# Side-chain swaps in an antibody Fv against terminal repeat-encoded protein

The starting design was an antibody Fv modelled against terminal repeat-encoded protein, or possibly one domain of it.

Target: MKGLIIMCLKDLIEDYINQDKEIIITVTSTKVIIEADYDVICLPKSKIDIDDLKAYVYGFNRFNIEQIVLKGVE

Starting design: VH: QVQLVESGAEVKKPGSSVKVSCKASGGIFDDFIISWVRQAPGRGLEWMGRFIPVNDKANYAQNFPGRVTITADKSTSTVYMELRSLTSDDTAVYYCARIEGRTIFDVWGQGTMVTVSS VL: AIRMTQSPSTLSASVGDRVTITCRASQTIKKYLAWYQQKPGKAPKLLIYDASTLQSGVPSRFSGSGSGTEFTLTISSLQPDDFATYYCQQSYISAPVTFGQGTRLEIK

Co-folded model of the target and the binder:
């Protein structure tokens, strides 16, 4: 089920990028917190493949004009 | 078991300020994105702003320009909302509420009645 | 800001009735709508999120539907505990968060 949730999350991130929003993704011990300008989404970390998310974000950063920042991760 | 417990009722004079506290328990404080929502007697719900602990940042509703400050003390797991330059229109119950998912409020404090009268 | 308008403002009904409350958004909010129940002197209680997903512990007589700009909350068989004020809330935009003006459901 993590794969289905990460696909929806990737679609959300793409939608924010298409809206020219600055995205900050913070991974805590229990949550993934996504801020896009003033929008905030707080998702359970247990339902998200964090390594897949990091790989997607870093790959996406090579191809876009917006900054994506990971915080709260070692 | 997650709880939000607010400070007690306040009676204030016009022109003064009020600071309401919201103590979070039953989880890791950095996960508690807290909004403040108020409700005047017999009225609906009005969002005031929120605090995001991991970024130490707050965002505010435009209809309280310069009057609201939301802060936190991580050592006590407490979020504060200060509303300045009070008028009788600020008489309301003030709730803190936790954001979950896509900005839904799954846990609420019990509410703090603030009465502004001369 | 996304304006949320509920109808009716007040609804009188009897125990056992099927009731429907409507919420309209000023622009599309996709499925991102929540419903809350509030009783006098108490904080709101989350009933439904994402238009139709029931919050844990909420009785199955509550249901939600809709997408885009039109949403409904339905109580299939009204119980005495259900007399309260109901609010919709768009969860599409986080700043500002906006609520409907409320629907007061009272005993006929």
């Amino acid at each position: 089920m993590k794969g289905l949730i990460i696909m929806c999350l990737k679609d959300l991130i793409e939608d924010y990028i298409n809206q020219d929003k600055e995205i900050i993704i913070t991974v805590t011990s229990t949550k993934v917190i996504i801020e896009a300008d003033y929008d905030v989404i707080c998702l359970p970390k247990s339902k998200i493949d964090i390594d897949d998310l990091k790989a997607y974000v870093y790959g996406f950063n090579r191809f876009n004009i917006e900054q994506i920042v990971l915080k709260g991760v070692e | 078991q997650v709880q939000l417990v607010e400070s007690g009722a306040e009676v204030k004079k016009p022109g003064s300020s009020v600071k309401v506290s919201c103590k979070a328990s039953g989880g890791i404080f950095d996960d508690f994105i807290i909004s403040w929502v108020r409700q005047a007697p017999g009225r609906g719900l009005e969002w005031m702003g929120r605090f995001i602990p991991v970024n130490d940042k707050a965002n505010y509703a435009q209809n309280f320009p310069g009057r609201v400050t939301i802060t936190a003390d991580k050592s006590t797991s407490t979020v504060y909302m200060e509303l300045r330059s009070l008028t009788s229109d600020d008489t309301a119950v003030y709730y803190c509420a936790r954001i979950e998912g896509r900005t839904i409020f799954d846990v609420w404090g019990q509410g703090t009645m603030v009465t502004v009268s001369s | 800001a996304i304006r949320m308008t509920q109808s009716p403002s007040t609804l009188s009904a009897s125990v056992g009735d099927r009731v429907t409350i409507t919420c309209r958004a000023s622009q599309t909010i996709k499925k991102y709508l929540a419903w809350y129940q509030q009783k006098p002197g108490k904080a709101p209680k989350l009933l439904i999120y994402d238009a139709s997903t029931l919050q844990s512990g909420v009785p199955s007589r509550f249901s939600g539907s809709g997408s885009g700009t039109e949403f409904t909350l339905t109580i299939s068989s009204l119980q005495p505990d259900d007399f309260a004020t109901y609010y919709c809330q768009q969860s599409y935009i986080s700043a500002p968060v906006t609520f409907g003006q409320g629907t007061r459901l009272e005993i006929k």

Residues are numbered sequentially along each chain, not by an antibody scheme. All structures and binding outcomes here were computed, and none was measured.

The Fv lay along the target's strands. In CDR-H3, heavy G101 and T103 hydrogen-bonded to the backbone of target C42 and V40, while heavy E100 formed a salt bridge with target K31. Heavy I33 and V54 covered target I33, and heavy D31 and N55 made polar contacts nearby. Light S94 and A95 met target Y38 to V40. Each variant was built on and compared with the baseline, the best design up to that point.

## Heavy D30G/G101V/R102H

Heavy D30G/G101V/R102H ranked worse than the starting design. Heavy V101 reached target L43 and P44 but lost glycine's backbone hydrogen bond to target C42. Heavy H102 still lay against target I41, and heavy position 30 made no lasting contact either way. The lost bond may have outweighed the added nonpolar contact.

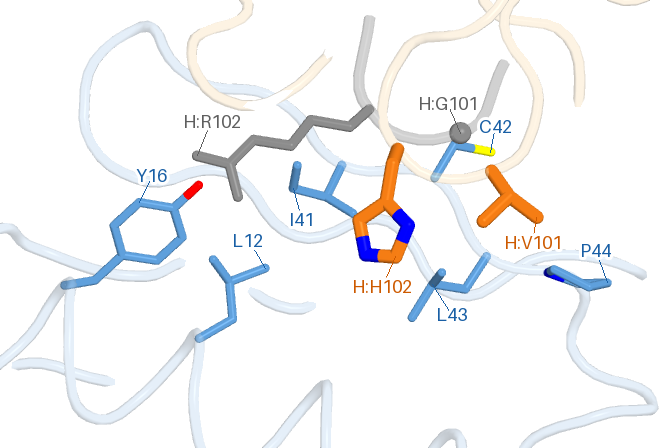
Heavy G101V/R102H near target I41, C42, L43 and P44, with old side chains gray, new ones orange and target residues blue. Here and below, any dashes link polar atoms that lie close in one sampled model; the description keeps to bonds found in a majority of the models.

## Heavy I33W/V54T, light S94R

Heavy I33W/V54T with light S94R was predicted to be severely damaging. The variant could not be placed reliably. The original residues had covered target T26, I33 and C42 and hydrogen-bonded to target D39 and V40. Two much larger side chains may have crowded the interface.

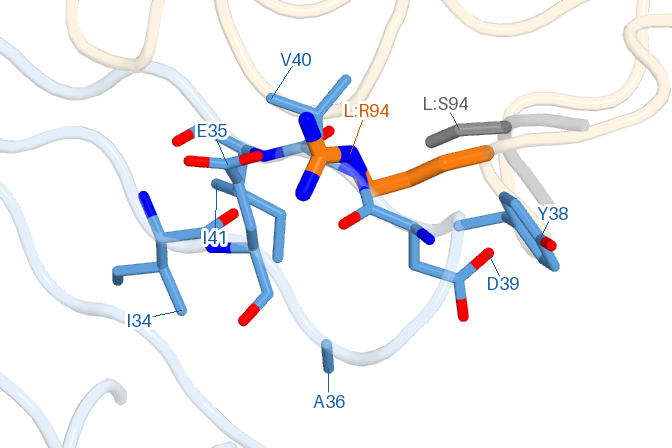
Light S94R near target Y38, D39 and V40, with the variant laid onto the earlier pose.

## Heavy E100Q

Heavy E100Q was predicted to be tolerated, ranking about level with the baseline, and was not kept. The neutral glutamine gave up the salt bridge and only grazed target K31 and C42. That charge pair therefore appeared dispensable when side-chain size was preserved.

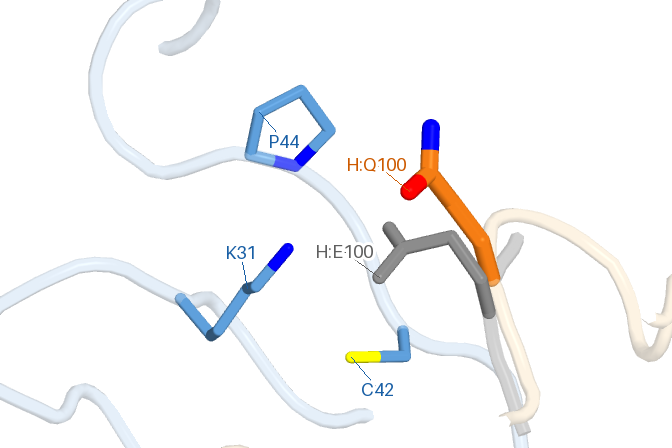
Heavy E100Q near target K31, C42 and P44.

## Heavy V54F

Heavy V54F was computed to be unfavorable. In CDR-H2, phenylalanine rested against target T26 and I33, just as valine had. The ring found no new partner, but the contacts did not explain the decline.

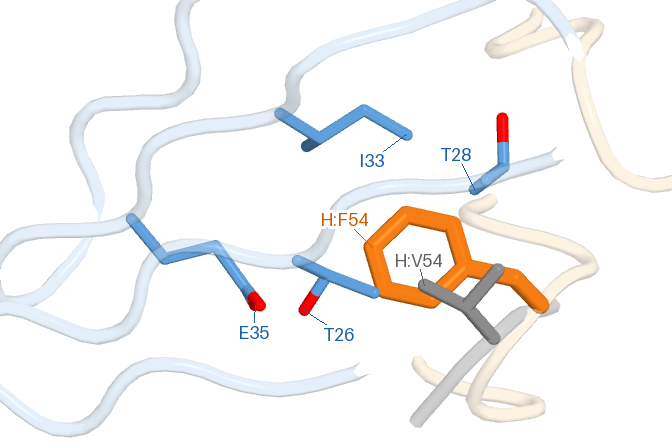
Heavy V54F near target T26, T28, I33 and E35.

## Heavy N55L/E100I/G101L

Heavy N55L/E100I/G101L ranked far worse. No dependable pose emerged. Aliphatic side chains could not reproduce the hydrogen bond from heavy N55 to target E35 or the salt bridge to target K31. Leucine may also have hindered the backbone pairing with target C42.

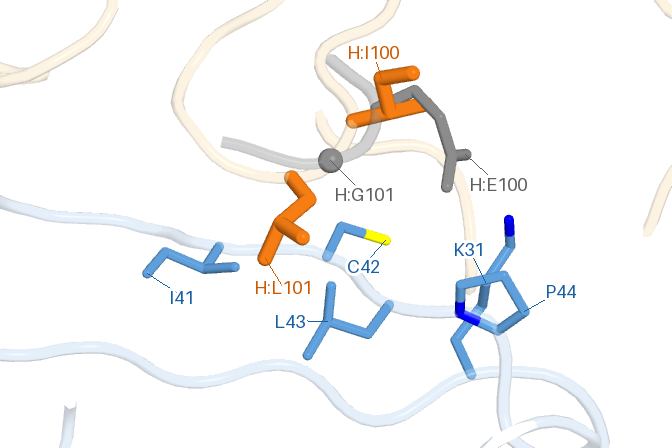
Heavy G101L and E100I near target K31, C42 and P44, with the variant laid onto the earlier pose.

## Heavy I33E

Heavy I33E alone was predicted to be highly damaging. This CDR-H1 isoleucine had covered target I33 and C42, and the variant's placement was uncertain. Burying a carboxylate against that nonpolar patch would probably be costly.

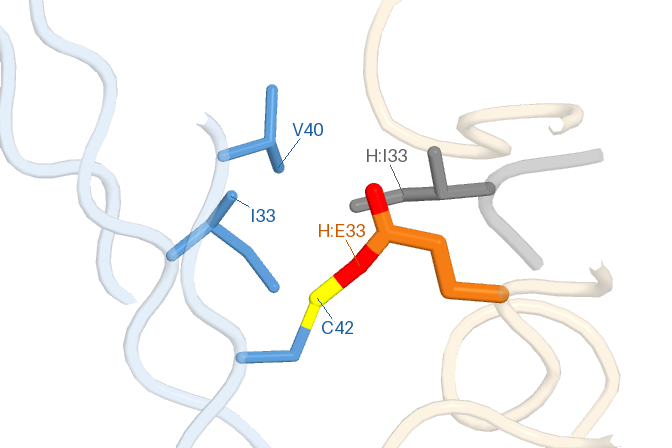
Heavy I33E near target I33, V40 and C42.

## Heavy I33L/R50G, light S94G

Heavy I33L/R50G with light S94G ranked worse, with no reliable pose. Leucine changed the shape facing target I33 and C42. The glycines removed the heavy arginine that had touched target Y38 and V40 and the light serine beside target D39, possibly leaving gaps and looser loops.

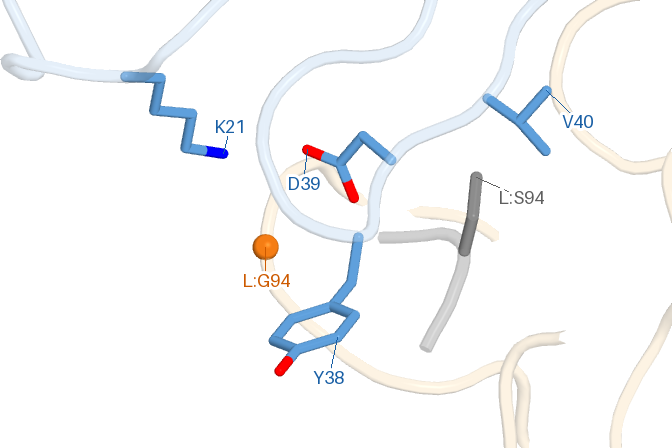
Light S94G near target Y38, D39 and V40, with the variant laid onto the earlier pose.

## Heavy D31N/I52P/G101V

Heavy D31N/I52P/G101V was computed to be unfavorable. The original residues had engaged target T28, T30, K31, E35 and C42, but the new contacts could not be assigned with confidence. Proline or valine may have distorted its loop.

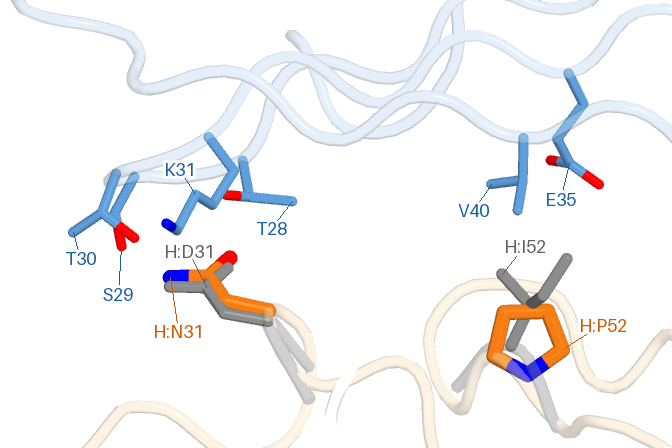
Heavy D31N/I52P near target T28, T30, K31 and E35, with the variant laid onto the earlier pose.

## Heavy E100W

Heavy E100W ranked below the baseline. Tryptophan traded the salt bridge with target K31 for contact with target P44, and heavy I33 gained contact with target V40. Since glutamine had been tolerated, bulk seemed a likelier cause than lost charge.

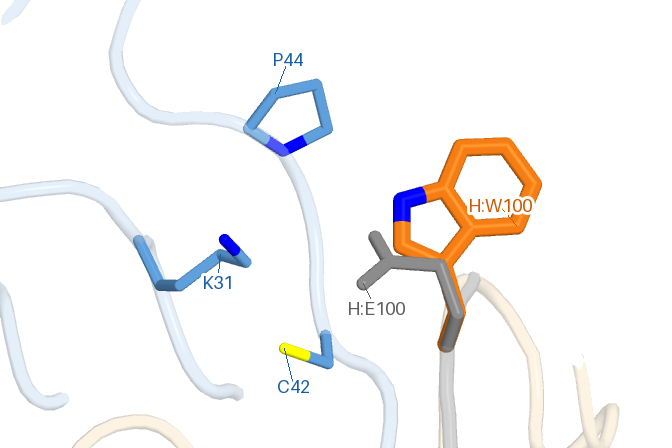
Heavy E100W near target K31, C42 and P44.

## Heavy E100Y

Heavy E100Y was predicted to be damaging. Tyrosine could not supply the charge that had paired with target K31, and the pose was uncertain. Together with the tryptophan result, this suggested that aromatic rings fitted poorly here.

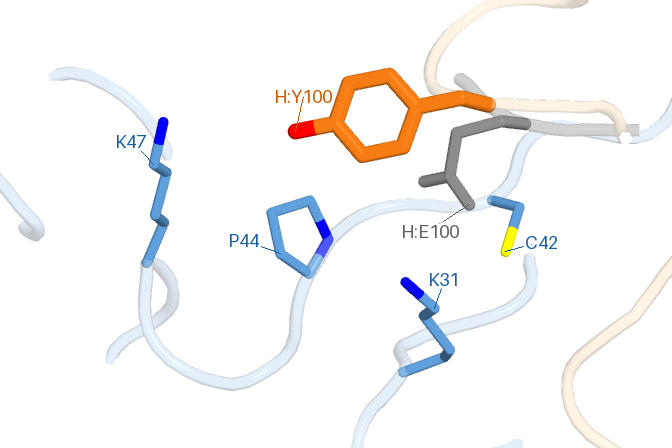
Heavy E100Y near target K31, C42, P44 and K47.

## Heavy V54F, light S94F/A95P

Heavy V54F with light S94F/A95P was computed to be strongly unfavorable, and gave no trustworthy pose. Heavy V54F had already ranked worse alone. The light swaps may have added to the loss by reshaping CDR-L3 where it met target Y38 to V40.

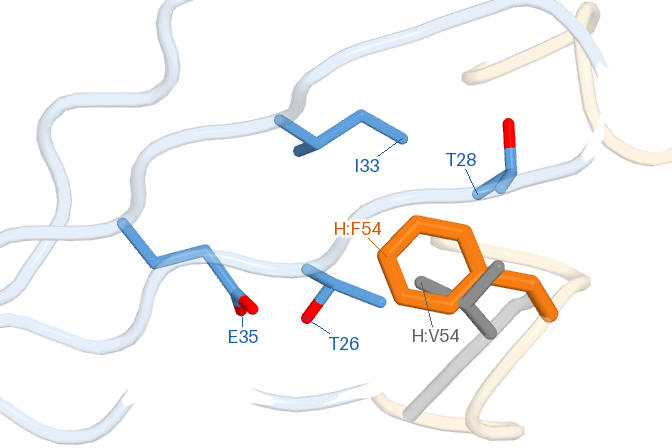
Heavy V54F near target T26, T28, I33 and E35.

## Heavy R50M/I99V, light S91A

Heavy R50M/I99V with light S91A ranked better and became the baseline. In CDR-H2, methionine kept arginine's contact with target V40 but lost its hydrogen bond to the target Y38 backbone. Heavy V99 only brushed target C42, and light position 91 had no persistent contact before or after. Heavy R102 gained a hydrogen bond to target Y16, in a helix. An uncharged side chain may have suited target V40 better, although no swap was tested alone.

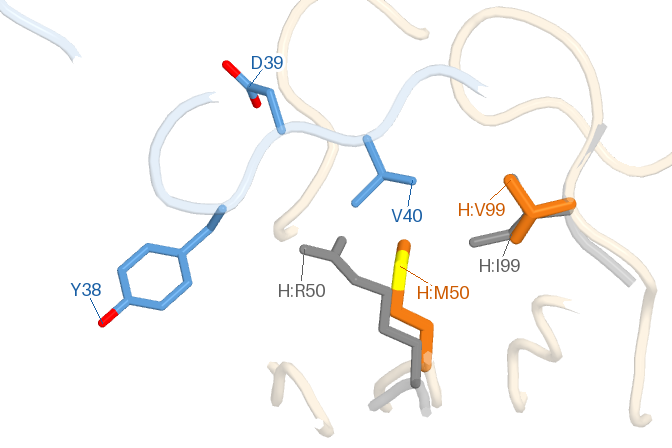
Heavy R50M/I99V near target Y38, D39 and V40.

## Heavy D31S/K57E, light S94N

Heavy D31S/K57E with light S94N was computed to be unfavorable. Heavy S31 kept the hydrogen bonds to target T28 and T30 but lost contact with target K31. Light N94 preserved serine's contacts and added a hydrogen bond to the target Y38 backbone. Heavy K57 had formed a salt bridge with target E35 in the baseline, so placing another negative charge there was the most plausible liability.

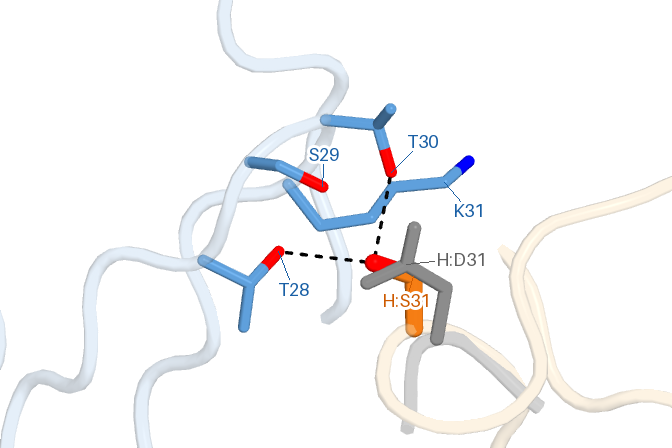
Heavy D31S near target T28, S29, T30 and K31.

## Light A95R

Light A95R was predicted to be advantageous and was carried forward. In the baseline, this CDR-L3 alanine had only skimmed target Y38 and D39, whereas arginine lay against Y38. Its long side chain probably covered the aromatic ring better, and no salt bridge was seen.

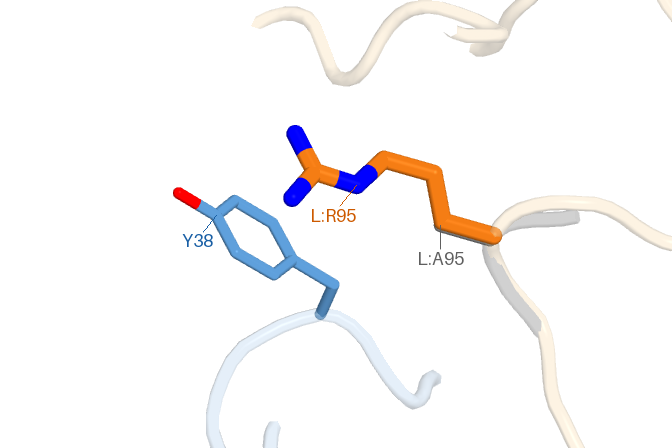
Light A95R near target Y38.

## Heavy G101I

Heavy G101I ranked far worse. The backbone hydrogen bond to target C42 survived, but heavy R102 lost its bond to target Y16 and light S94 lost its bond to target V40. New contacts from heavy I52 to target V40 and light I93 to target Y16 did not compensate. The added bulk probably shifted the surrounding loops.

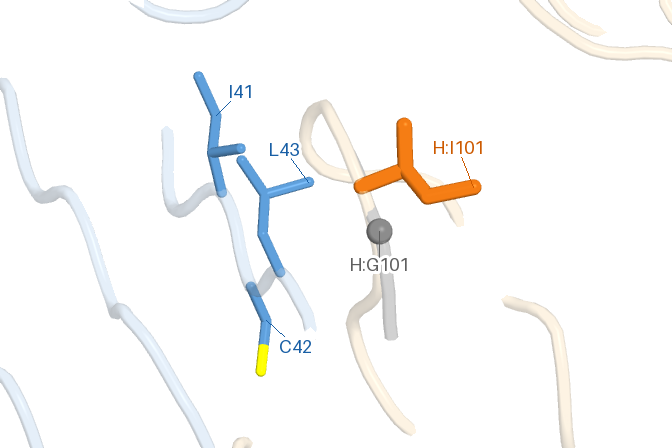
Heavy G101I near target I41, C42 and L43.

## Heavy I28T/F32Y, light S94F

Heavy I28T/F32Y with light S94F was predicted to be severely damaging. The heavy positions had little or no target contact before or after. Light F94 lost serine's hydrogen bonds to target D39 and V40 and only grazed target Y16 and Q19, while heavy R102 lost its bond to target Y16. The phenylalanine was the likeliest cause, though it was not isolated.

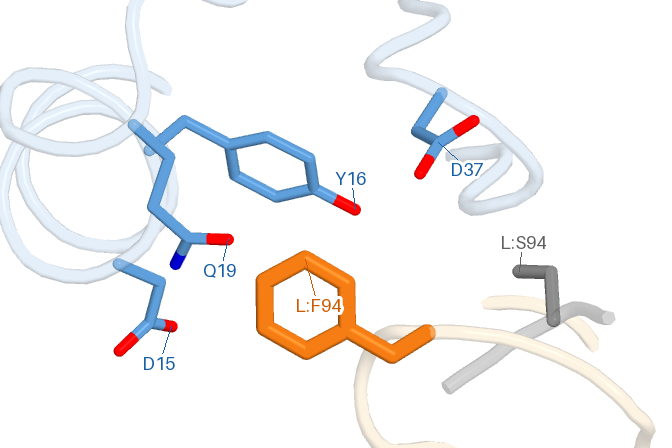
Light S94F near target D15, Y16, Q19 and D37, with the old binder laid onto the new pose.

## The final design and what the target favors

The best design combined heavy R50M/I99V with light S91A/A95R. It ranked far better than the start, and its interface was predicted with moderate confidence.

Final design: VH: QVQLVESGAEVKKPGSSVKVSCKASGGIFDDFIISWVRQAPGRGLEWMGMFIPVNDKANYAQNFPGRVTITADKSTSTVYMELRSLTSDDTAVYYCARVEGRTIFDVWGQGTMVTVSS VL: AIRMTQSPSTLSASVGDRVTITCRASQTIKKYLAWYQQKPGKAPKLLIYDASTLQSGVPSRFSGSGSGTEFTLTISSLQPDDFATYYCQQAYISRPVTFGQGTRLEIK

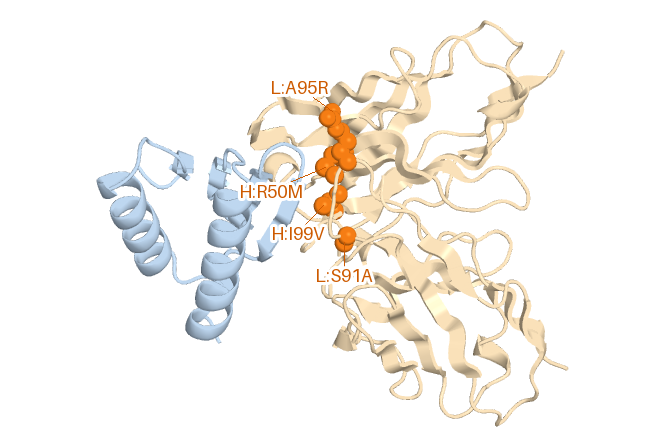
The final complex, with the target pale blue, the binder pale orange and side chains changed from the start as orange spheres.

The predictions favored close backbone contact with the target strand from D39 to C42, made by heavy G101, heavy T103 and light S94. Glycine suited heavy 101, and a small polar residue appeared to suit light 94. Aliphatic side chains at heavy 33 and 54 and methionine at heavy 50 covered the patch formed by target T26, I33, V40 and C42. Arginine at light 95 was favored against target Y38.

Polar contacts surrounded this core. Heavy D31 met target T28 and T30, heavy N55 and K57 met target E35, heavy R102 met target Y16, and light K30 met target D15. Heavy 100 accepted either glutamate or glutamine.

The predictions argued most directly against acidic charge at heavy 33, aromatic rings at heavy 54 or 100, and bulk at heavy 101. Combined swaps also suggested avoiding large side chains at light 94 and negative charge beside target E35.